Target, the hemin receptor from Pyruvatibacter mobilis (possibly a single domain of it): MTPEQVDVVRSSFEVVADRADDAARHFYKKLFSIAPEVRPMFTSDMKAQGRMFVSMLSNVVDRLDRPEEIAPLLEGLAIRHRDYGVRPEHYGPVGAALLYAIAYVHQDEFNREIRGAWVEAFSLLANGMIESAENQVFSSTAAE

Starting design, a 78-residue minibinder: SESEKEELKKMQKKYLDDLMEFIKKNTGISDEELEAVKKMMEDIFKDQLKIFEETGASPEEMIKILENSLIPLLMAFS

In silico complex, binder last:
């Protein structure tokens, strides 16, 4: 992910944060439309839920230039939540719902550059998580 | 209320301690990486306190909301 793409994502997120309730509402509405089976995992207070999700996304966006600070949390969550019934087929719908919500709050200003930067951010974190696990194993072995 | 806010802070600390213990036990994450997770979660907790004050959710509901917000984050970036 280039420094320019990090800047694009951060600028795009300012629009999301300014319209956080709208972004979150459309994210969850789209998610539940694509993957209705995940709905029982969420509380009935969707306003607080949505605000909390946007806040977490803000913390991820703040660390896009340091993905090694995020990847360990994502790895730990993946292991801990394996038994919660979250399945790999749910990952695609969540990413799609997030892009939909970002596009919604951007209106006519959403373009291929913004979309591409967000897709690269998703890829960076996924790849960073894999590389972090491999580096821990190799670094431990090498330090022997 | 101030009493509920303090209860939420205690529940946040318990959640963090349990999460940190789980990650340390079940992954090969370094102490440095574990500290980075702790710092990120502490920033999230500060924002959660603001949301708590702005909504009618209970401290118990706020912890459930935290957990349910982490799952979509994982799914979006996995």
């Amino acid at each position: 992910m280039t420094p320019e793409q990090v800047d694009v994502v951060r600028s795009s997120f300012e629009v999301v944060a300014d319209r956080a309730d709208d972004a979150a509402r459309h994210f969850y509405k789209k998610l539940f439309s694509i993957a209705p089976e995940v709905r029982p995992m969420f509380t009935s207070d969707m306003k607080a839920q949505g605000r909390m999700f946007v806040s977490m996304l803000s913390n991820v966006v703040d660390r896009l230039d340091r993905p090694e600070e995020i990847a360990p949390l994502l790895e730990g969550l993946a292991i801990r939540h394996r038994d919660y019934g979250v399945r790999p087929e749910h990952y695609g719908p969540v990413g799609a719902a997030l892009l939909y919500a970002i596009a919604y709050v951007h209106q006519d200003e959403f373009n291929r550059e913004i979309r591409g930067a967000w897709v690269e951010a998703f890829s960076l974190l996924a790849n960073g998580m894999i590389e972090s696990a491999e580096n821990q194993v190799f670094s431990s072995t090498a330090a022997e | 209320s101030e009493s509920e806010k303090e209860e939420l802070k205690k529940m946040q600390k318990k959640y963090l301690d349990d999460l940190m213990e789980f990650i340390k036990k079940n992954t090969g994450i370094s102490d440095e990486e574990l500290e980075a997770v702790k710092k990120m979660m502490e920033d999230i907790f500060k924002d959660q306190l603001k949301i708590f004050e702005e909504t009618g959710a209970s401290p118990e509901e706020m912890i459930k909301i935290l957990e349910n917000s982490l799952i979509p984050l994982l799914m979006a970036f996995s």

The site was mostly helical. The binder's third helix lay in a hydrophobic groove lined by target F42, F53, M56, L77 and V94. Its second helix ran past target R51, N59, R63 and L73, and its first met target I79 and R80. All structures and binding outcomes here were computed, and none was measured in an assay.

Each variant was built on the best design so far, called the parent. Mutations always refer to binder positions.

## Variant 1: A76L

Binder A76, in the third helix, only grazed target V94, G95, L98 and F122. Placed in the parent, A76L left predicted binding about where it was. The leucine sat against target V94, L98 and F122, so there was apparently room for it but little reward. Alanine stayed.

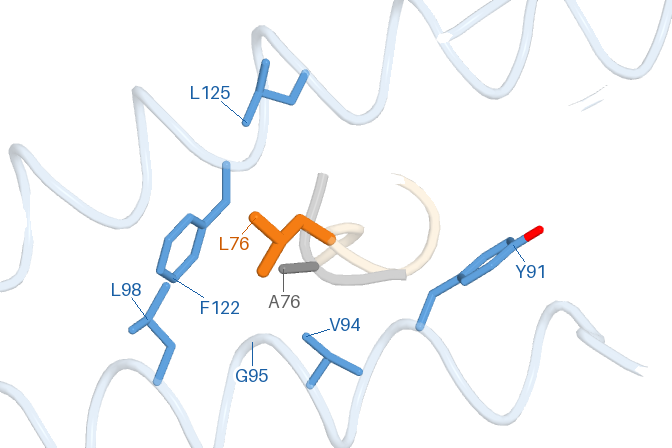
A76L near target V94, L98 and F122, with the old side chain in gray, the new one in orange and target residues in blue. Dashes in these pictures mark polar contacts in a single prediction; the text goes by what most predictions agree on, which may be fewer bonds.

## Variant 2: I65Y

Binder I65, in the third helix, rested on target A48, Q49 and M52, with a backbone hydrogen bond to Q49. I65Y had no real effect on predicted binding and was not kept. Tyrosine made the same contacts, suggesting that this spot accepted either bulky side chain.

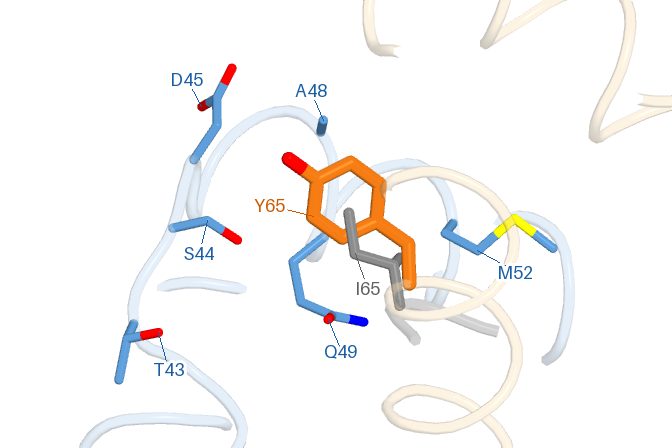
I65Y with target A48, Q49 and M52.

## Variant 3: I23V/M40K

Binder I23, in the first helix, touched target G76, while M40, in the second, lay against target N59, V60, R63 and L73. My read of the prediction for I23V/M40K was a large loss in affinity, and both were dropped. The model could not place this variant reliably. A lysine beside a hydrophobic patch and the positive R63 was a plausible cause, but neither mutation was tried alone.

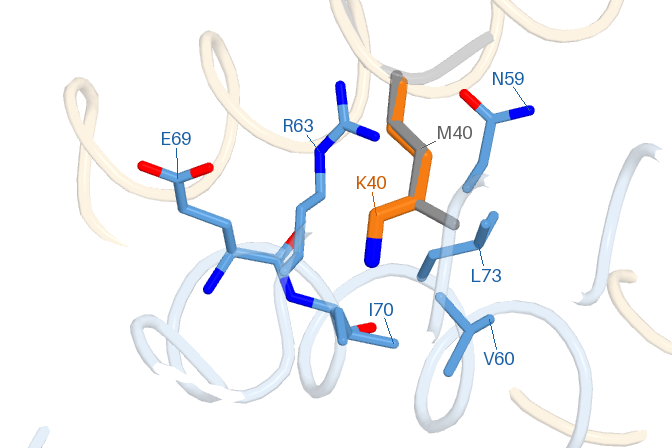
M40K near target N59, V60, R63 and L73, with the variant laid onto the parent's pose.

## Variant 4: I71W

Binder I71, in the third helix, contacted target M41 and H81. Introducing I71W brought an improvement in predicted binding, and this became the parent. Tryptophan kept both partners and also reached target V38, F42 and V86. Its broad ring probably filled a largely nonpolar pocket that isoleucine had left partly empty.

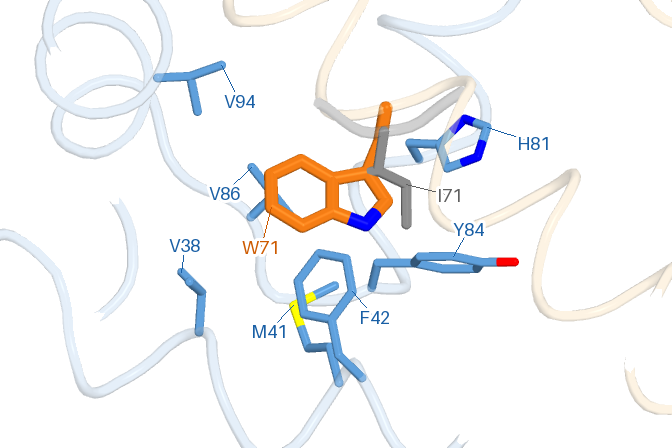
I71W among target V38, M41, F42, H81 and V86.

## Variant 5: S69N

Binder S69, in the third helix, hydrogen-bonded to target Q49 and nestled against M52, F53 and M56. Against the target, the S69N variant was predicted to perform worse than the parent, so serine stayed. Asparagine held those contacts and added hydrogen bonds to target Y28 and the Q49 backbone. The contacts did not explain the loss, though a larger amide may have been costly to bury there.

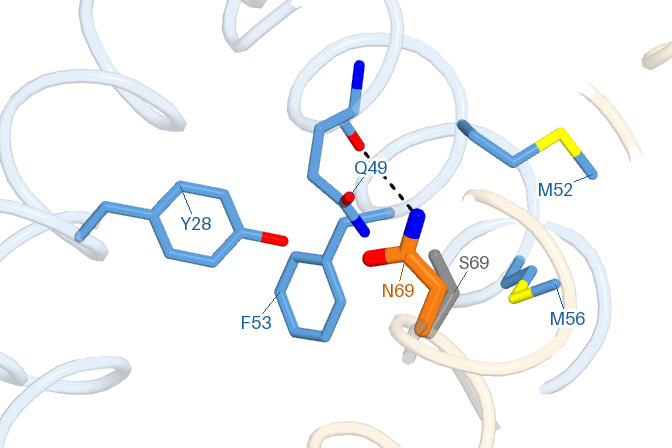
S69N with target Y28, Q49, M52, F53 and M56.

## Variant 6: D43Y

Binder D43, in the second helix, formed a salt bridge with target R63. Applied to the parent, D43Y strongly disfavored modelled binding and was discarded. Tyrosine merely brushed target N59 and R63, so the likely cause was a lost charge pair with almost no packing in return.

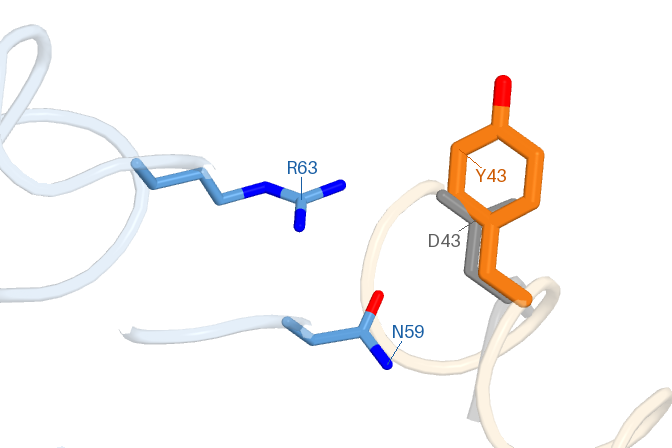
D43Y beside target N59 and R63.

## Variant 7: N26H

Binder N26, in the first helix, had only a glancing contact with target I79. N26H left computed binding essentially unchanged and was not kept. Histidine was just as distant, which suggested a position at the edge of the interface.

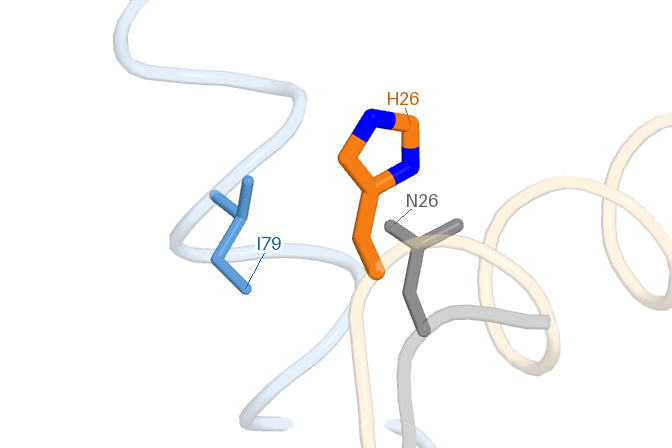
N26H near target I79.

## Variant 8: W71I/L74M/M75I

All three positions were in the third helix. Binder W71 occupied the pocket around target F42 and H81, L74 touched target L74, L77, A78 and M129, and M75 met target V86, Y91 and V94. W71I/L74M/M75I weakened predicted binding, and the parent stood.

Binder I71 reached only target M41 and Y84, M74 retained target L77 and A78, and I75 added target H90 to the old contacts. Given variant 4, removing the tryptophan probably contributed, although the other two mutations were not separated from it.

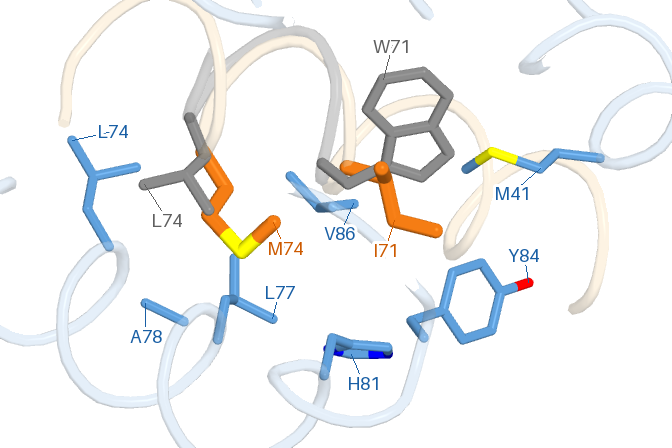
W71I and L74M with target M41, L77, A78, H81 and Y84.

## Variant 9: I29K/M40L/L74M

Binder I29, in the loop after the first helix, touched target P72. Binder M40 still covered target N59, V60, R63 and L73, and binder L74 lay against target L74, L77, A78 and M129. The prediction for I29K/M40L/L74M read as a gain in affinity, and all three were carried forward.

Binder K29 kept its contact and formed a salt bridge with target E75. Binder L40 stayed on the same patch, apart from target V60, while M74 gave up target L74 and M129 for H81 and Y91. The new charge pair or the flexible methionine could have helped, but no single mutation could be credited.

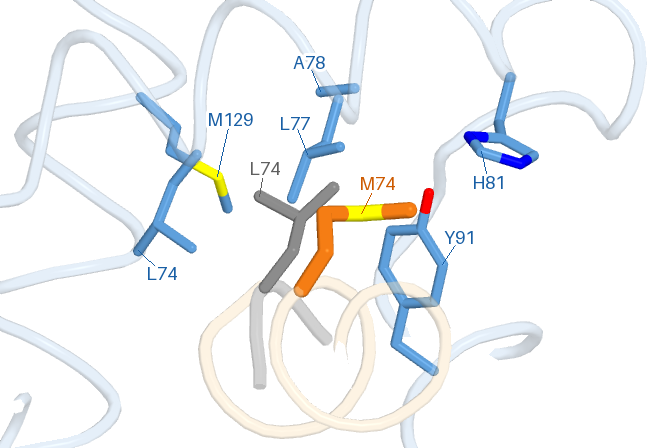
L74M with target L77, A78, H81 and Y91.

## Variant 10: M75L

In the new parent, binder M75 contacted target H90, Y91 and V94. Introducing M75L produced no real shift in predicted binding, so methionine stayed. Leucine covered the same residues plus target V86, and seemed an equivalent hydrophobic filler.

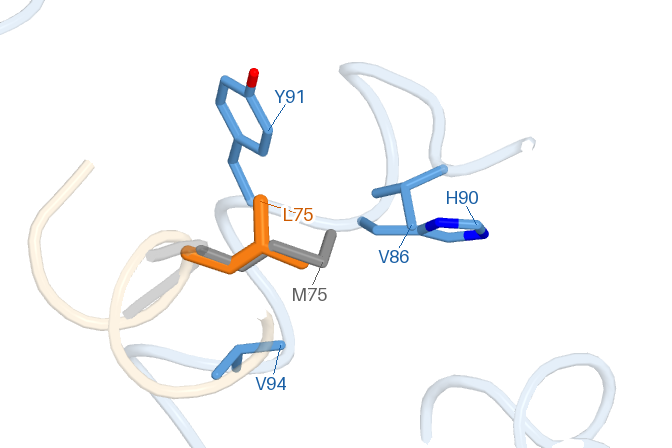
M75L with target V86, H90, Y91 and V94.

## Variant 11: K25E

Binder K25, in the first helix, had no lasting contact with the target. The K25E variant was computed to perform on par with the parent and was set aside. Glutamate found no partner either, which probably explained why reversing the charge mattered so little.

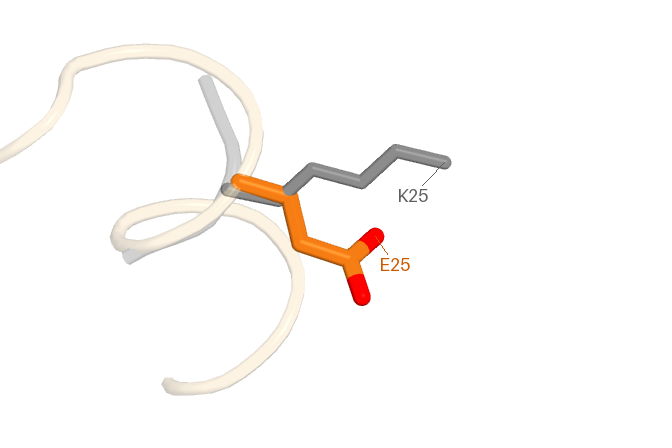
K25E, with no target residue close enough to be drawn.

## Variant 12: S69N/M75L/A76L

Binder S69 hydrogen-bonded to target Q49 and the F53 backbone, M75 met target H90, Y91 and V94, and A76 now touched target V94 and L98. Applied to the parent, S69N/M75L/A76L disfavored predicted binding, and none was kept.

Binder N69 again bonded to target Y28 and Q49, while L75 added target V86 and L76 added target F122. Each leucine had been neutral alone and S69N had been unfavorable, making the asparagine the likeliest cause.

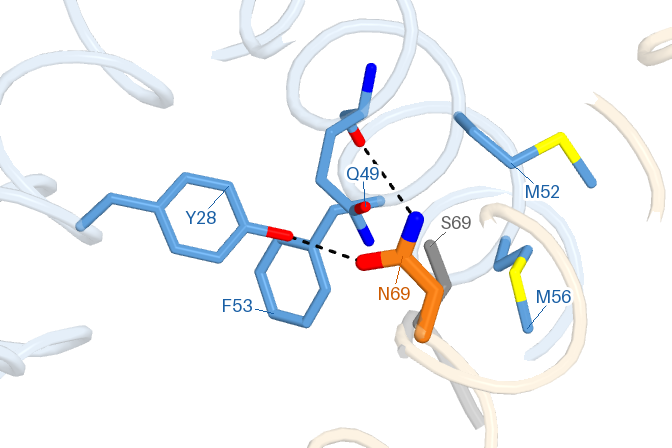
S69N with target Y28, Q49 and F53.

## Variant 13: L70I

Binder L70, in the third helix, sat against target M56 and L77. L70I shifted modelled binding unfavorably, so leucine stayed. Isoleucine touched the same residues, leaving no explanation in the contacts. Its branch next to the backbone may have suited the helix or the groove less well.

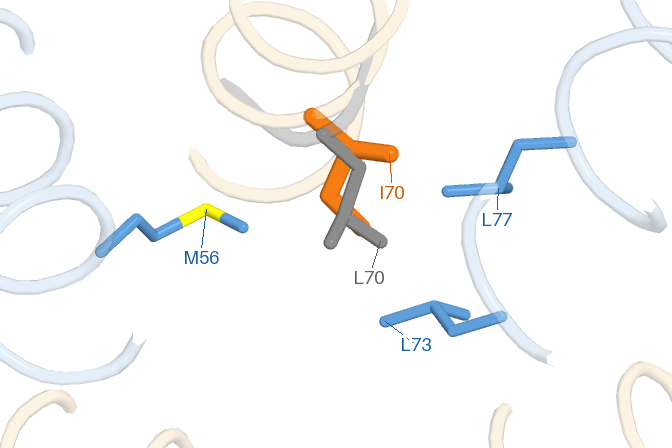
L70I with target M56, L73 and L77.

## Variant 14: P72F

Binder P72, in the third helix, touched target F27. P72F had little effect on predicted binding and was not adopted. Phenylalanine instead reached target L31, M41, F42, F53 and V94. Meanwhile binder S69 lost its contact with target M52 and its bond to the F53 backbone, and binder W71 lost target V38. These losses may have offset the added packing.

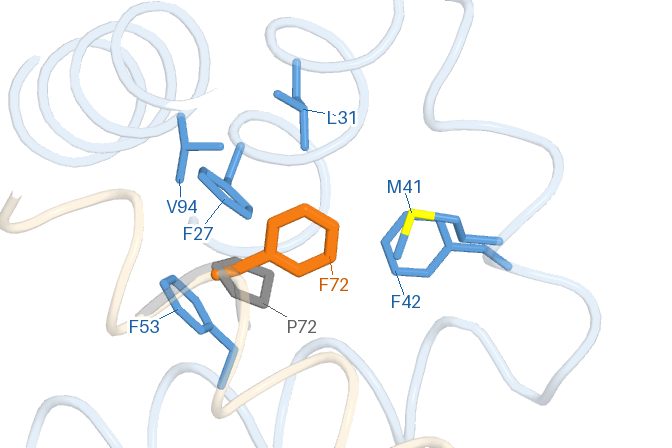
P72F among target F27, L31, M41, F42, F53 and V94.

## Variant 15: T27A/D47N

Binder T27, in the first helix, rested on target E75, and D47, in the second, hydrogen-bonded to target S55 and N59. I read the prediction for T27A/D47N as a gain in affinity, and this became the parent.

Binder A27 only skimmed target I79, and N47 kept just the bond to target S55. Elsewhere, binder K29 settled against target E75 and binder I23 against target G76. Alanine may have made room for the lysine, or a neutral amide may have been easier to bury than aspartate, but the two effects were not separated.

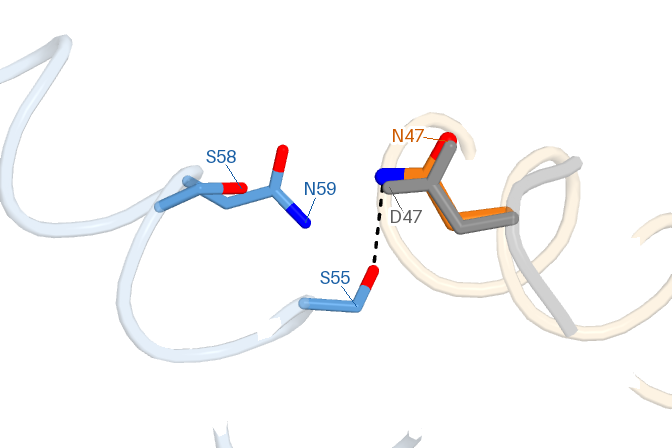
D47N near target S55, S58 and N59.

## Variant 16: Y15F/D43E/F77Y

Binder Y15, in the first helix, hydrogen-bonded to target R80, and D43 paired with target R63. Binder F77, late in the third helix, lay among target L57, V60, A121 and F122. Introducing Y15F/D43E/F77Y brought a steep decline in predicted binding, and the parent stood.

Binder F15 lost the hydrogen bond, E43 kept the salt bridge, and Y77 left its pocket to touch target L74. A hydroxyl was plausibly unwelcome in that nonpolar pocket, though the other mutations could have shared the blame.

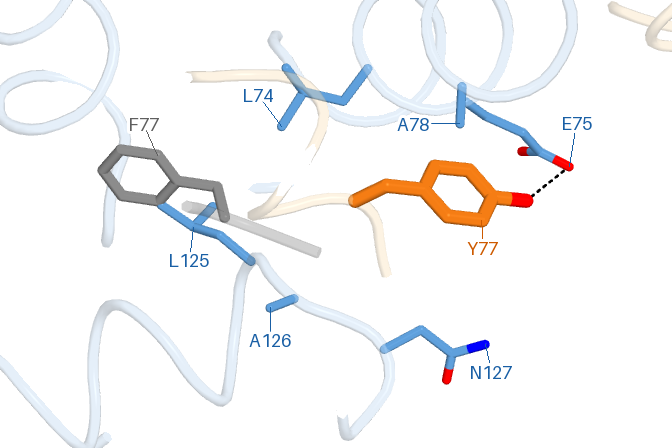
F77Y near target L74, E75, A78 and L125, with the parent laid onto the variant's pose.

## Final design

The best design was variant 15: SESEKEELKKMQKKYLDDLMEFIKKNAGKSDEELEAVKKLMEDIFKNQLKIFEETGASPEEMIKILENSLWPLMMAFS

It carried T27A/I29K/M40L/D47N/I71W/L74M, had a confidently modelled interface, and was predicted to bind far better than the start.

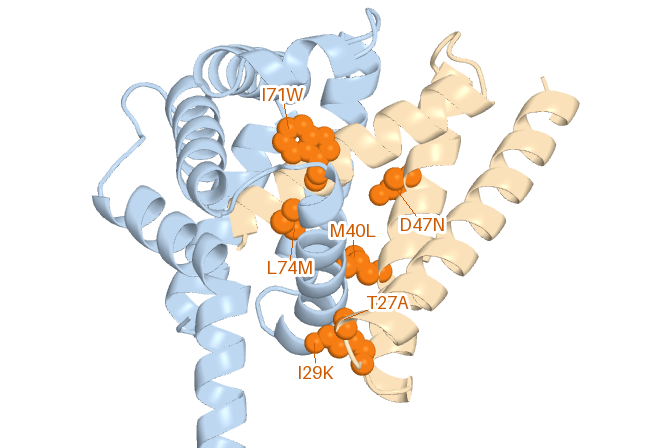
The final complex, with the target in pale blue, the binder in pale orange and side chains that differ from the start as orange spheres.

## What the predictions favored

The predictions favored a hydrophobic third helix in the groove. The clearest single gain was tryptophan at binder 71, against target V38, F42 and H81. Leucine was preferred to isoleucine at binder 70, and serine to asparagine at 69. The best design also held methionine at 74 and phenylalanine at 77, although neither was tested alone. Binder 65, 72, 75 and 76 tolerated other hydrophobic side chains without gain, so added contacts were not enough.

Around the groove, the predictions favored an acidic residue at binder 43, facing target R63. With less certainty, they supported lysine at 29 near target E75, a nonpolar residue at 40, alanine at 27, asparagine at 47 and tyrosine at 15 for target R80. Binder 25 and 26 seemed to matter little. The changes to avoid were tyrosine at 43, asparagine at 69 and isoleucine at 70, and possibly a positive charge at 40 or a hydroxyl at 77.